# Fitting a nanobody to a greasy groove with an acidic rim

The target is a BrnT family toxin from Acidobacteriota; BrnT proteins are the toxin half of a bacterial toxin–antitoxin pair. The binder is a nanobody, numbered sequentially along the chain rather than by an antibody scheme.

Target: MDNSNFDWDDANILHLAEHQVSPEEAEEVVLGDPMELQFAKSAQGEDRWEYLGETVPGRFLLVVISMRGEKVRVVTAYEPIRRLKLIYLRFRQETNERF

Starting nanobody: EVQLVESGGGLVQAGDSLRLSCTASGRISSRTDMAWFRQAPGKEREFVSVIRPSRGSTDYADSVRGRFSISADSAKNTVYLQMNSLKPEDTAVYYCAVAKFKLRALAARPDAYEHWGQGTQVTVSS

Here is the predicted structure of the unmutated complex.
Amino acid sequence: MDNSNFDWDDANILHLAEHQVSPEEAEEVVLGDPMELQFAKSAQGEDRWEYLGETVPGRFLLVVISMRGEKVRVVTAYEPIRRLKLIYLRFRQETNERF
Amino acid sequence: EVQLVESGGGLVQAGDSLRLSCTASGRISSRTDMAWFRQAPGKEREFVSVIRPSRGSTDYADSVRGRFSISADSAKNTVYLQMNSLKPEDTAVYYCAVAKFKLRALAARPDAYEHWGQGTQVTVSS
Repeated sequence: MDNSNFDWDDANILHLAEHQVSPEEAEEVVLGDPMELQFAKSAQGEDRWEYLGETVPGRFLLVVISMRGEKVRVVTAYEPIRRLKLIYLRFRQETNERF
Repeated sequence: EVQLVESGGGLVQAGDSLRLSCTASGRISSRTDMAWFRQAPGKEREFVSVIRPSRGSTDYADSVRGRFSISADSAKNTVYLQMNSLKPEDTAVYYCAVAKFKLRALAARPDAYEHWGQGTQVTVSS
């Protein structure tokens, strides 16, 4: 996956690895057509967004992002509870063109 | 590389309509989100409208909602902005751009866009 639009360093790579999520998996969710869950600010005032989506093979993830300049930074990513998957699937059923 | 060219700007009176066009050269997917932004003198580039083909949806800045309409003709690789009931406050250079992501939260952020056109001037006199 081309990561020119993403801000990766050892810190967030290692953090995602704690959840058994690779940078490629997180990128697939963000570059897909994910469902927005929530906006929040960090303690330092940085805007953050939570998104639900699937990797290309179909692994379901919640991905938290922020913006660093022109790049997206993946703050964290993990497999969420099953109820969120059901909400996501209903969201996708409203358009037949979702991948 | 994708290149975008805006056209259709000009000098008009308040209350007039204009239609802007944004034509892409090079390959873009018919599912790619496209947006219009504008920049008035002394101001930062601000979001105007986005079209999201995969969702079959459009969205607008509050300041133009109900007056402007975004549409696309994929056969012509062209996105349009129909601007009705123009006001002096709409005076700006209008830019089109390609979204890097399909993230609704980022739709109004210039940082989330690429392949910016050169812009077309719209001037609305009172």

The site poses a mixed problem. Its middle is greasy, with V30, L31, W49, Y51, I65, M67 and V72 of the target offering apolar and aromatic surface. Around this lie acidic residues, D33, E36 and E70, and a patch near the C-terminus where F91 and F99 sit among the basic R92 and R98. A binder must bury apolar side chains in the middle while satisfying charges at the edge.

The starting nanobody does this mostly with CDR3. F101 reaches N5, F6, V30, L31 and V72, while L103, A105 and L106 cover the strands. K100 pairs with E70, and R55 in CDR2 pairs with D33.

Nothing here was measured in a lab: the structures are computed, and each effect is called from how a structure prediction model rates the interface.

## 1. K100R + F101L

The first variant combines two CDR3 mutations, K100R and F101L, and is expected to be a much weaker binder, so the starting design remains the template. In the template, K100 forms a salt bridge with the target's E70 and F101 fills the pocket around F6, V30, L31 and V72. The model cannot place the variant reliably. Arginine keeps the positive charge, so the loss of the aromatic ring may matter more, though the pair doesn't separate the two.

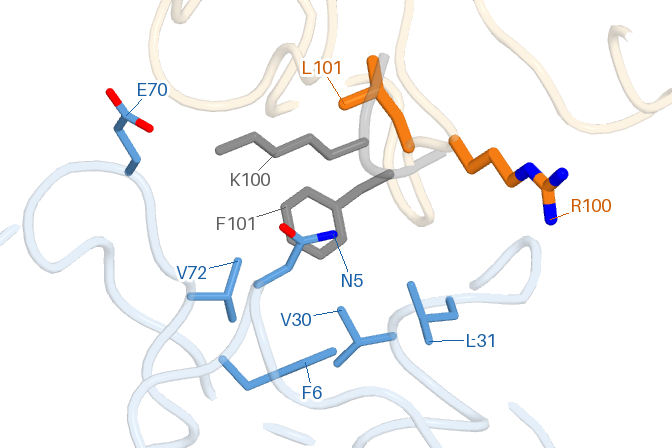
K100R + F101L laid onto the earlier design's pose, with the old side chains gray, the new ones orange and target residues N5, F6, V30, L31, E70 and V72 blue. Only one of the repeated predictions is pictured each time, with dashes for its possible hydrogen bonds; the text counts only contacts that most of the models share.

## 2. S54K + K100P

Next come S54K in CDR2 and K100P in CDR3. Together they are expected to make a much weaker binder, and the template is unchanged. S54 only grazes the target's D33, T95 and F99, whereas K100 holds E70 through a salt bridge and a hydrogen bond. No reliable pose emerges for the variant. Proline has no charge to offer E70, which probably contributes, but the effect of K54 remains unresolved.

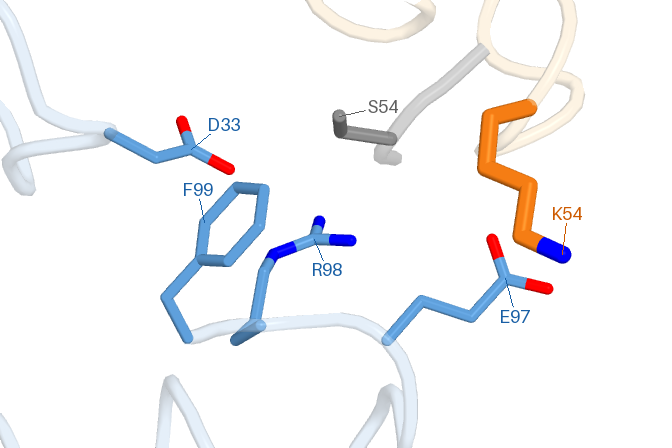
S54K laid onto the earlier design's pose, with target residues D33, E97, R98 and F99.

## 3. L103E + L106Y

This variant changes two CDR3 leucines, L103E and L106Y. It is predicted to bind far more weakly, and the template stays. L103 sits against P34 and Y51 of the target, and L106 against W49 and M67. The new contacts can't be read, because the predicted placement is too uncertain. A likely problem is that glutamate brings a negative charge onto an apolar surface; tyrosine's share is unknown.

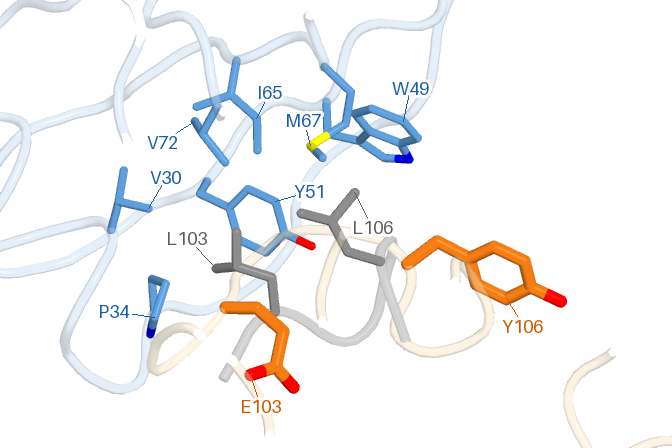
L103E + L106Y laid onto the earlier design's pose, with target residues V30, P34, W49, Y51, I65, M67 and V72.

## 4. L106Y + D111N

L106Y returns, now joined by D111N near the end of CDR3. Again the variant is expected to be a much weaker binder, and it is not carried forward. The template's L106 lies on W49 and M67, while D111 rests against the target's E70. The model gives no dependable position for either replacement. Tyrosine is bulkier and more polar than leucine, which may suit this greasy spot poorly, but this pair alone cannot assign the loss.

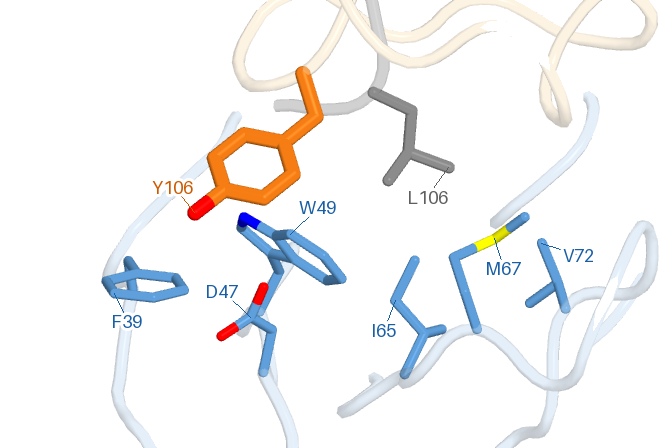
L106Y laid onto the earlier design's pose, with target residues F39, D47, W49, I65, M67 and V72.

## 5. D111N

Here D111N stands alone, and it is expected to bind about as well as the template, which is kept. The residue touches E70 of the target before and after. Removing a negative charge beside an acidic residue might have been expected to help, yet no clear gain is predicted. The result also sheds light on the previous variant: since D111N is nearly neutral by itself, the large predicted loss there appears to depend on L106Y.

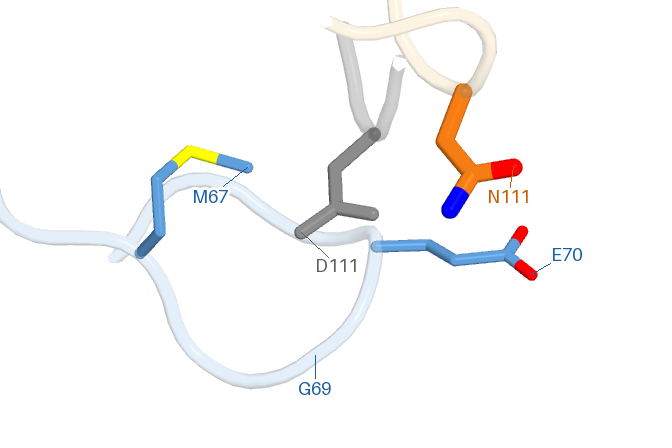
D111N, with target residues M67, G69 and E70.

## 6. R55Y + L103W

This variant pairs R55Y in CDR2 with L103W in CDR3 and is expected to be a much weaker binder; the template holds. R55 does several jobs at once: it forms a salt bridge with the target's D33, hydrogen-bonds to the backbone of P34 and lies on F91. L103 covers P34 and Y51. The variant has no trustworthy pose. Tyrosine cannot replace the charge facing D33, a plausible cost, while the larger tryptophan may add its own.

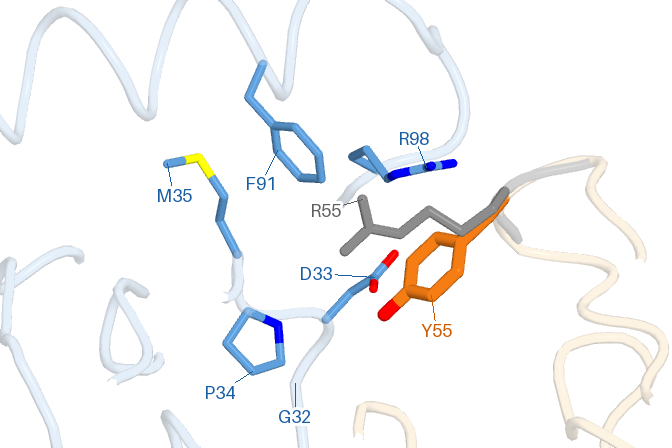
R55Y laid onto the earlier design's pose, with target residues G32, D33, P34, M35, F91 and R98.

## 7. L103I + A105P

Two CDR3 mutations, L103I and A105P, are made together. The variant is expected to be a stronger binder than the template and replaces it. I103 now contacts V30, Y51 and I65 of the target, where L103 had P34 and Y51. A105 gives up backbone hydrogen bonds to E36 and Y51, but P105 lies on both W49 and M67. The pose also shifts, bringing R31 to D33 and R92 and pairing K102 with D33. Better apolar coverage may outweigh the lost hydrogen bonds, though the two mutations cannot be credited separately.

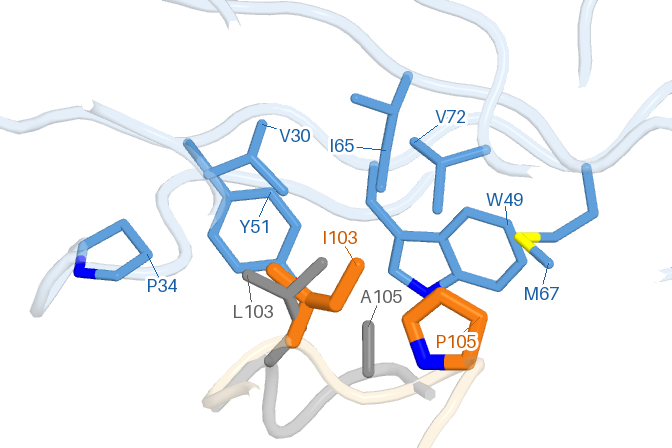
L103I + A105P, with target residues V30, P34, W49, Y51, I65, M67 and V72.

## 8. P105V

P105V tests the new proline on its own and is expected to be a much weaker binder, so P105 stays in the template. Proline covers W49 and M67 of the target; valine's contacts cannot be assigned with confidence. Since valine is also apolar, greasiness alone doesn't seem to be enough here. Proline's stiffer backbone may help hold the loop in shape.

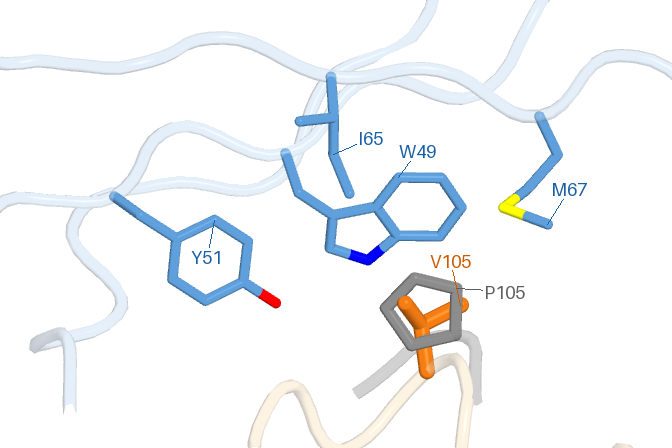
P105V, with target residues W49, Y51, I65 and M67.

## 9. R31A + L106V

R31A in CDR1 is combined with L106V in CDR3. The variant is expected to be a much weaker binder, leaving the template as it was. R31 forms a salt bridge with the target's D33, hydrogen-bonds to T95 and touches N96, despite having the like-charged R92 nearby. L106 now sits on M67 and V72. The variant's placement is unreliable. Alanine removes all of R31's charge and reach, a probable cost, while valine's smaller side chain may also leave L106's site underfilled.

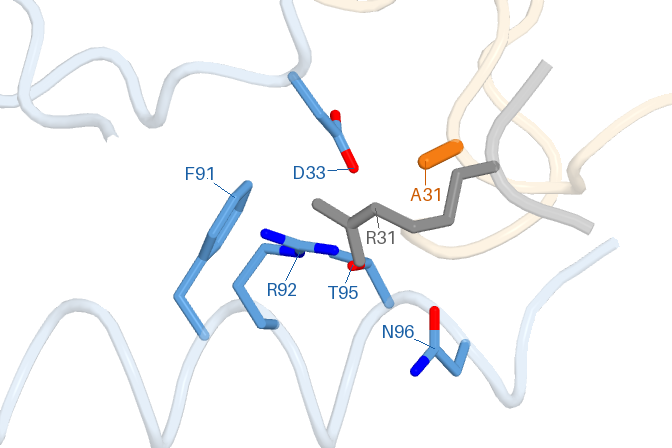
R31A laid onto the earlier design's pose, with target residues D33, F91, R92, T95 and N96.

## 10. G56E

In CDR2, G56E is tried alone, and it is expected to be a much weaker binder; glycine remains. G56 merely brushes the target's R98, and E56 finds no lasting partner, even with that positive charge in the area. Elsewhere, the salt bridges from K102 to D33 and from R104 to E36 disappear, while R109 gains a hydrogen bond to N5. The likely harm is therefore indirect, through lost charge pairs in CDR3.

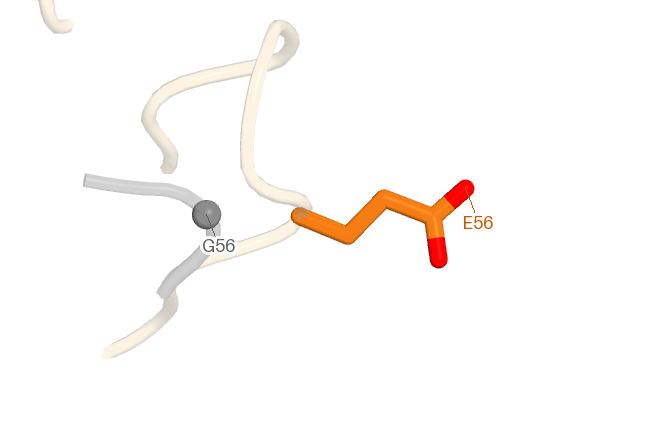
G56E, with the old binder laid onto the new pose; no target residue is close enough to be drawn.

## 11. P105A + L106M

This variant carries P105A and L106M, neighbors in CDR3. It is expected to be a much weaker binder, and neither mutation is kept. P105 covers W49 and M67 of the target, and L106 covers M67 and V72. The new side chains have no clear placement. Alanine offers less apolar surface than proline, which may hurt, but methionine is still apolar and its part in the loss can't be judged.

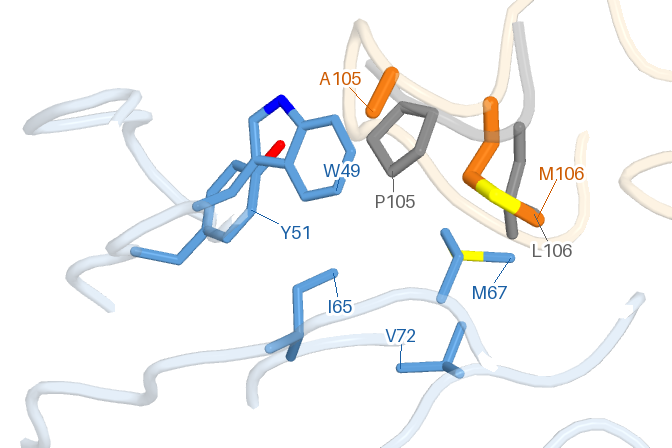
P105A + L106M, with target residues W49, Y51, I65, M67 and V72.

## 12. S54A

S54A is a small, single mutation in CDR2. It is expected to be a stronger binder and becomes the template. The contacts give little explanation: S54 grazes D33, F91 and T95 of the target, and A54 grazes only F91. K102 even loses its salt bridge with D33. Alanine may simply suit the surroundings of F91 better than a polar hydroxyl does.

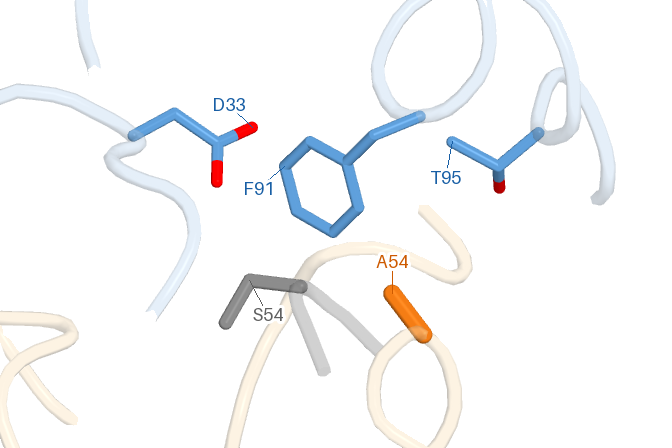
S54A, with target residues D33, F91 and T95.

## 13. P105F + R109E

P105F and R109E, both in CDR3, make up this variant. It is expected to be a much weaker binder, and the template is retained. P105 lies on the target's W49 and M67, while R109 hydrogen-bonds to the backbone of E70 and rests against that residue. The model settles on no firm pose for the variant. Putting glutamate beside E70 sets two negative charges close together, a likely penalty, but bulky phenylalanine could contribute too.

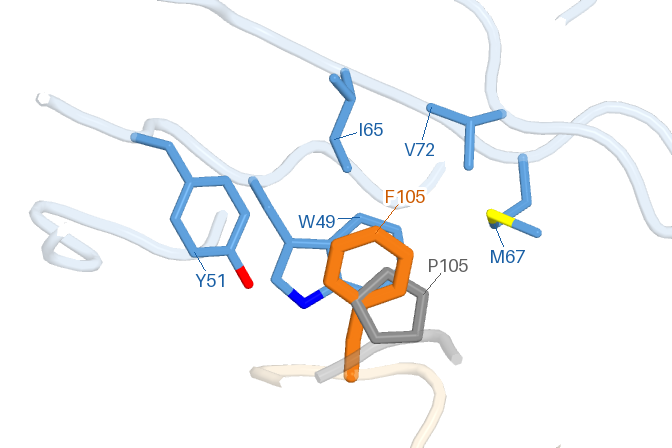
P105F laid onto the earlier design's pose, with target residues W49, Y51, I65, M67 and V72.

## 14. D111N

D111N is tried again, this time on the updated template. It is now expected to be a much weaker binder and is left out. D111 has no lasting contact here, and N111 only skims N5 and E70 of the target. Around it the pose moves: F101 regains F6 and V30, but R55 leaves F91 and R109 loses its hydrogen bond to the backbone of E70. Those losses may explain the drop, and they show how far the effect of one mutation depends on its background.

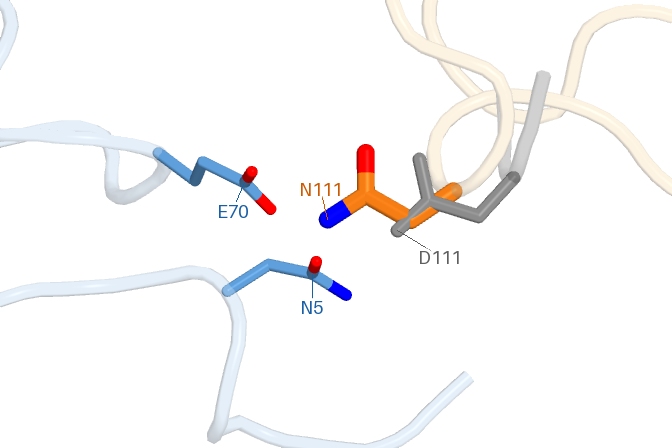
D111N, with target residues N5 and E70.

## 15. D111N + A112G

The same D111N is now accompanied by A112G, its neighbor. This variant is expected to be a stronger binder and is the new template. N111 hydrogen-bonds to the backbone of the target's E70 and lies against it, while G112 itself touches nothing. R31 trades its salt bridge with D33 for a hydrogen bond to N96 and contact with F99, and the backbone of A54 hydrogen-bonds to R98. Because D111N alone fared badly on this template, its benefit appears to need G112, perhaps because glycine gives the loop more freedom.

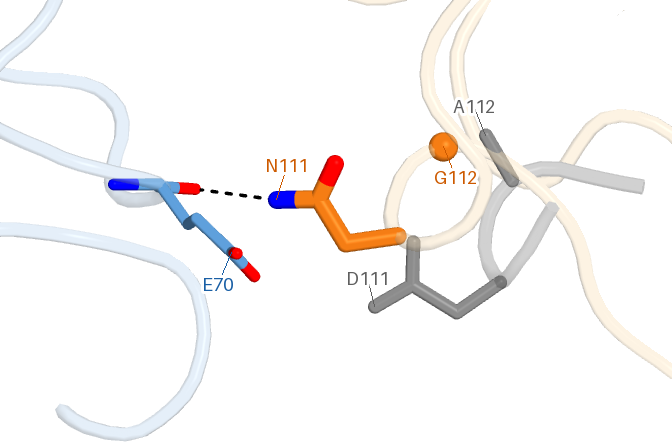
D111N + A112G, with target residue E70.

## 16. R55Y + K102R

R55Y in CDR2 comes with K102R in CDR3, and the variant is expected to be a weaker binder, so both original residues stay. R55 had a salt bridge with the target's D33 and a hydrogen bond to the backbone of P34. Y55 instead hydrogen-bonds to the backbone of E36 and touches F91. R102 does pair with D33, and so does R31, but R31 gives up N96 and F99. Restoring charge at D33 from elsewhere doesn't seem to make up for everything R55 provides.

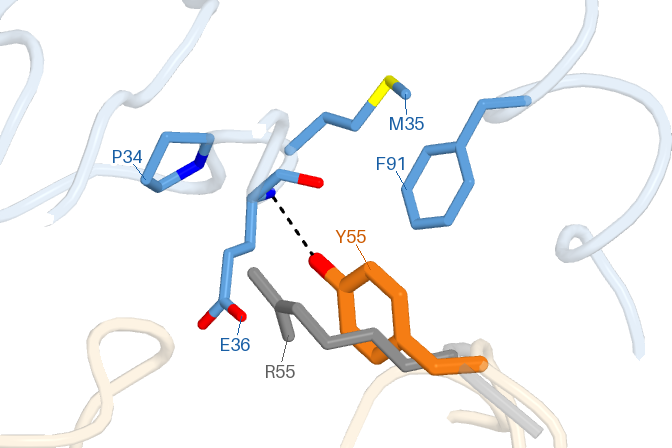
R55Y, with the old binder laid onto the new pose and target residues P34, M35, E36 and F91.

## 17. R109L

R109L changes one CDR3 residue and is expected to be a weaker binder; arginine is kept. R109 hydrogen-bonds to the backbone of the target's G69. L109 lies against E70 instead, and N111 loses its own contact with that residue. Leucine's side chain cannot hydrogen-bond, and an apolar group gains little beside an acidic one, which plausibly accounts for the loss.

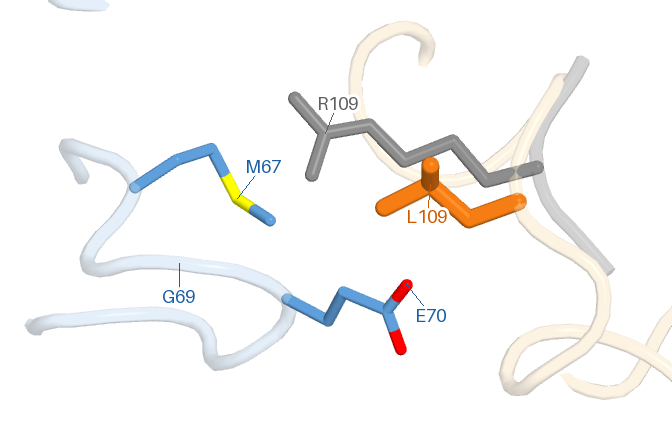
R109L, with target residues M67, G69 and E70.

## 18. A54G + R104Y

A54G in CDR2 and R104Y in CDR3 are made together. The variant is expected to be a much weaker binder, and the template stands. R104 forms a salt bridge with the target's E36, which Y104 cannot, although Y104 touches W49 and keeps the backbone hydrogen bond to Y51. G54 loses the backbone hydrogen bond to R98 and only skims F99. The missing charge pair is a likely factor, but the two changes are not separated.

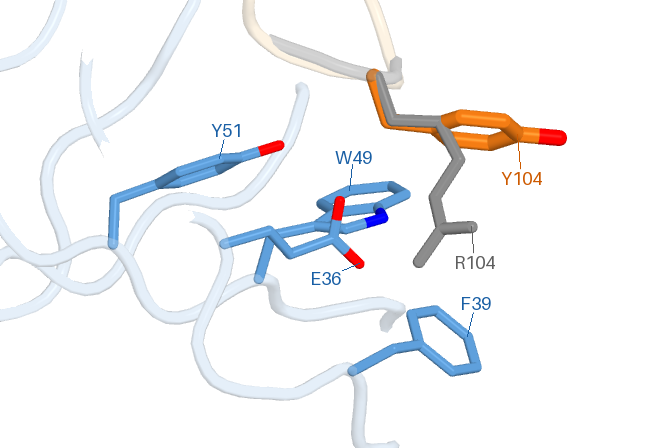
R104Y, with target residues E36, F39, W49 and Y51.

## The design that stands at the end

The best design is the variant with D111N + A112G, which also carries L103I, A105P and S54A. It is expected to be a much stronger binder than the starting nanobody, and its interface is modelled with confidence.

Final nanobody: EVQLVESGGGLVQAGDSLRLSCTASGRISSRTDMAWFRQAPGKEREFVSVIRPARGSTDYADSVRGRFSISADSAKNTVYLQMNSLKPEDTAVYYCAVAKFKIRPLAARPNGYEHWGQGTQVTVSS

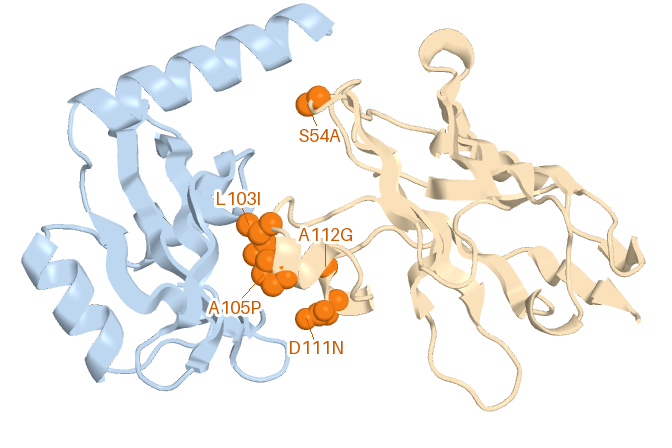
The whole final complex, with the target pale blue, the binder pale orange and the side chains that differ from the start shown as orange spheres.

## What this target wants from a binder

The predictions favor a CDR3 that presents apolar side chains to the middle of the site. F101 serves the pocket of F6, V30 and L31, I103 meets V30 and Y51, and P105 and L106 cover W49 and M67. Proline at 105 has the clearest support, since valine alone is predicted to cost a great deal. At 106, tyrosine, valine and methionine all appear in weaker variants, but always with a partner mutation, so leucine is the safe choice rather than a proven need.

Around that core, they favor positive, hydrogen-bonding side chains: R55 toward D33, R104 toward E36 and R109 near G69 and E70. Only R109 was tested by itself, against leucine. R31 adds N96 and F99, and its one replacement, alanine, came paired with another change.

Small residues suit the edges. Alanine is preferred to serine at 54, and glycine to glutamate at 56. N111 is favored together with G112, not as a change to make alone.

The main thing to avoid is new negative charge: glutamate at 56, 103 or 109 always accompanies a large predicted loss, though only at 56 was it tried alone. It also pays to retest a mutation when its surroundings change, as D111N shows.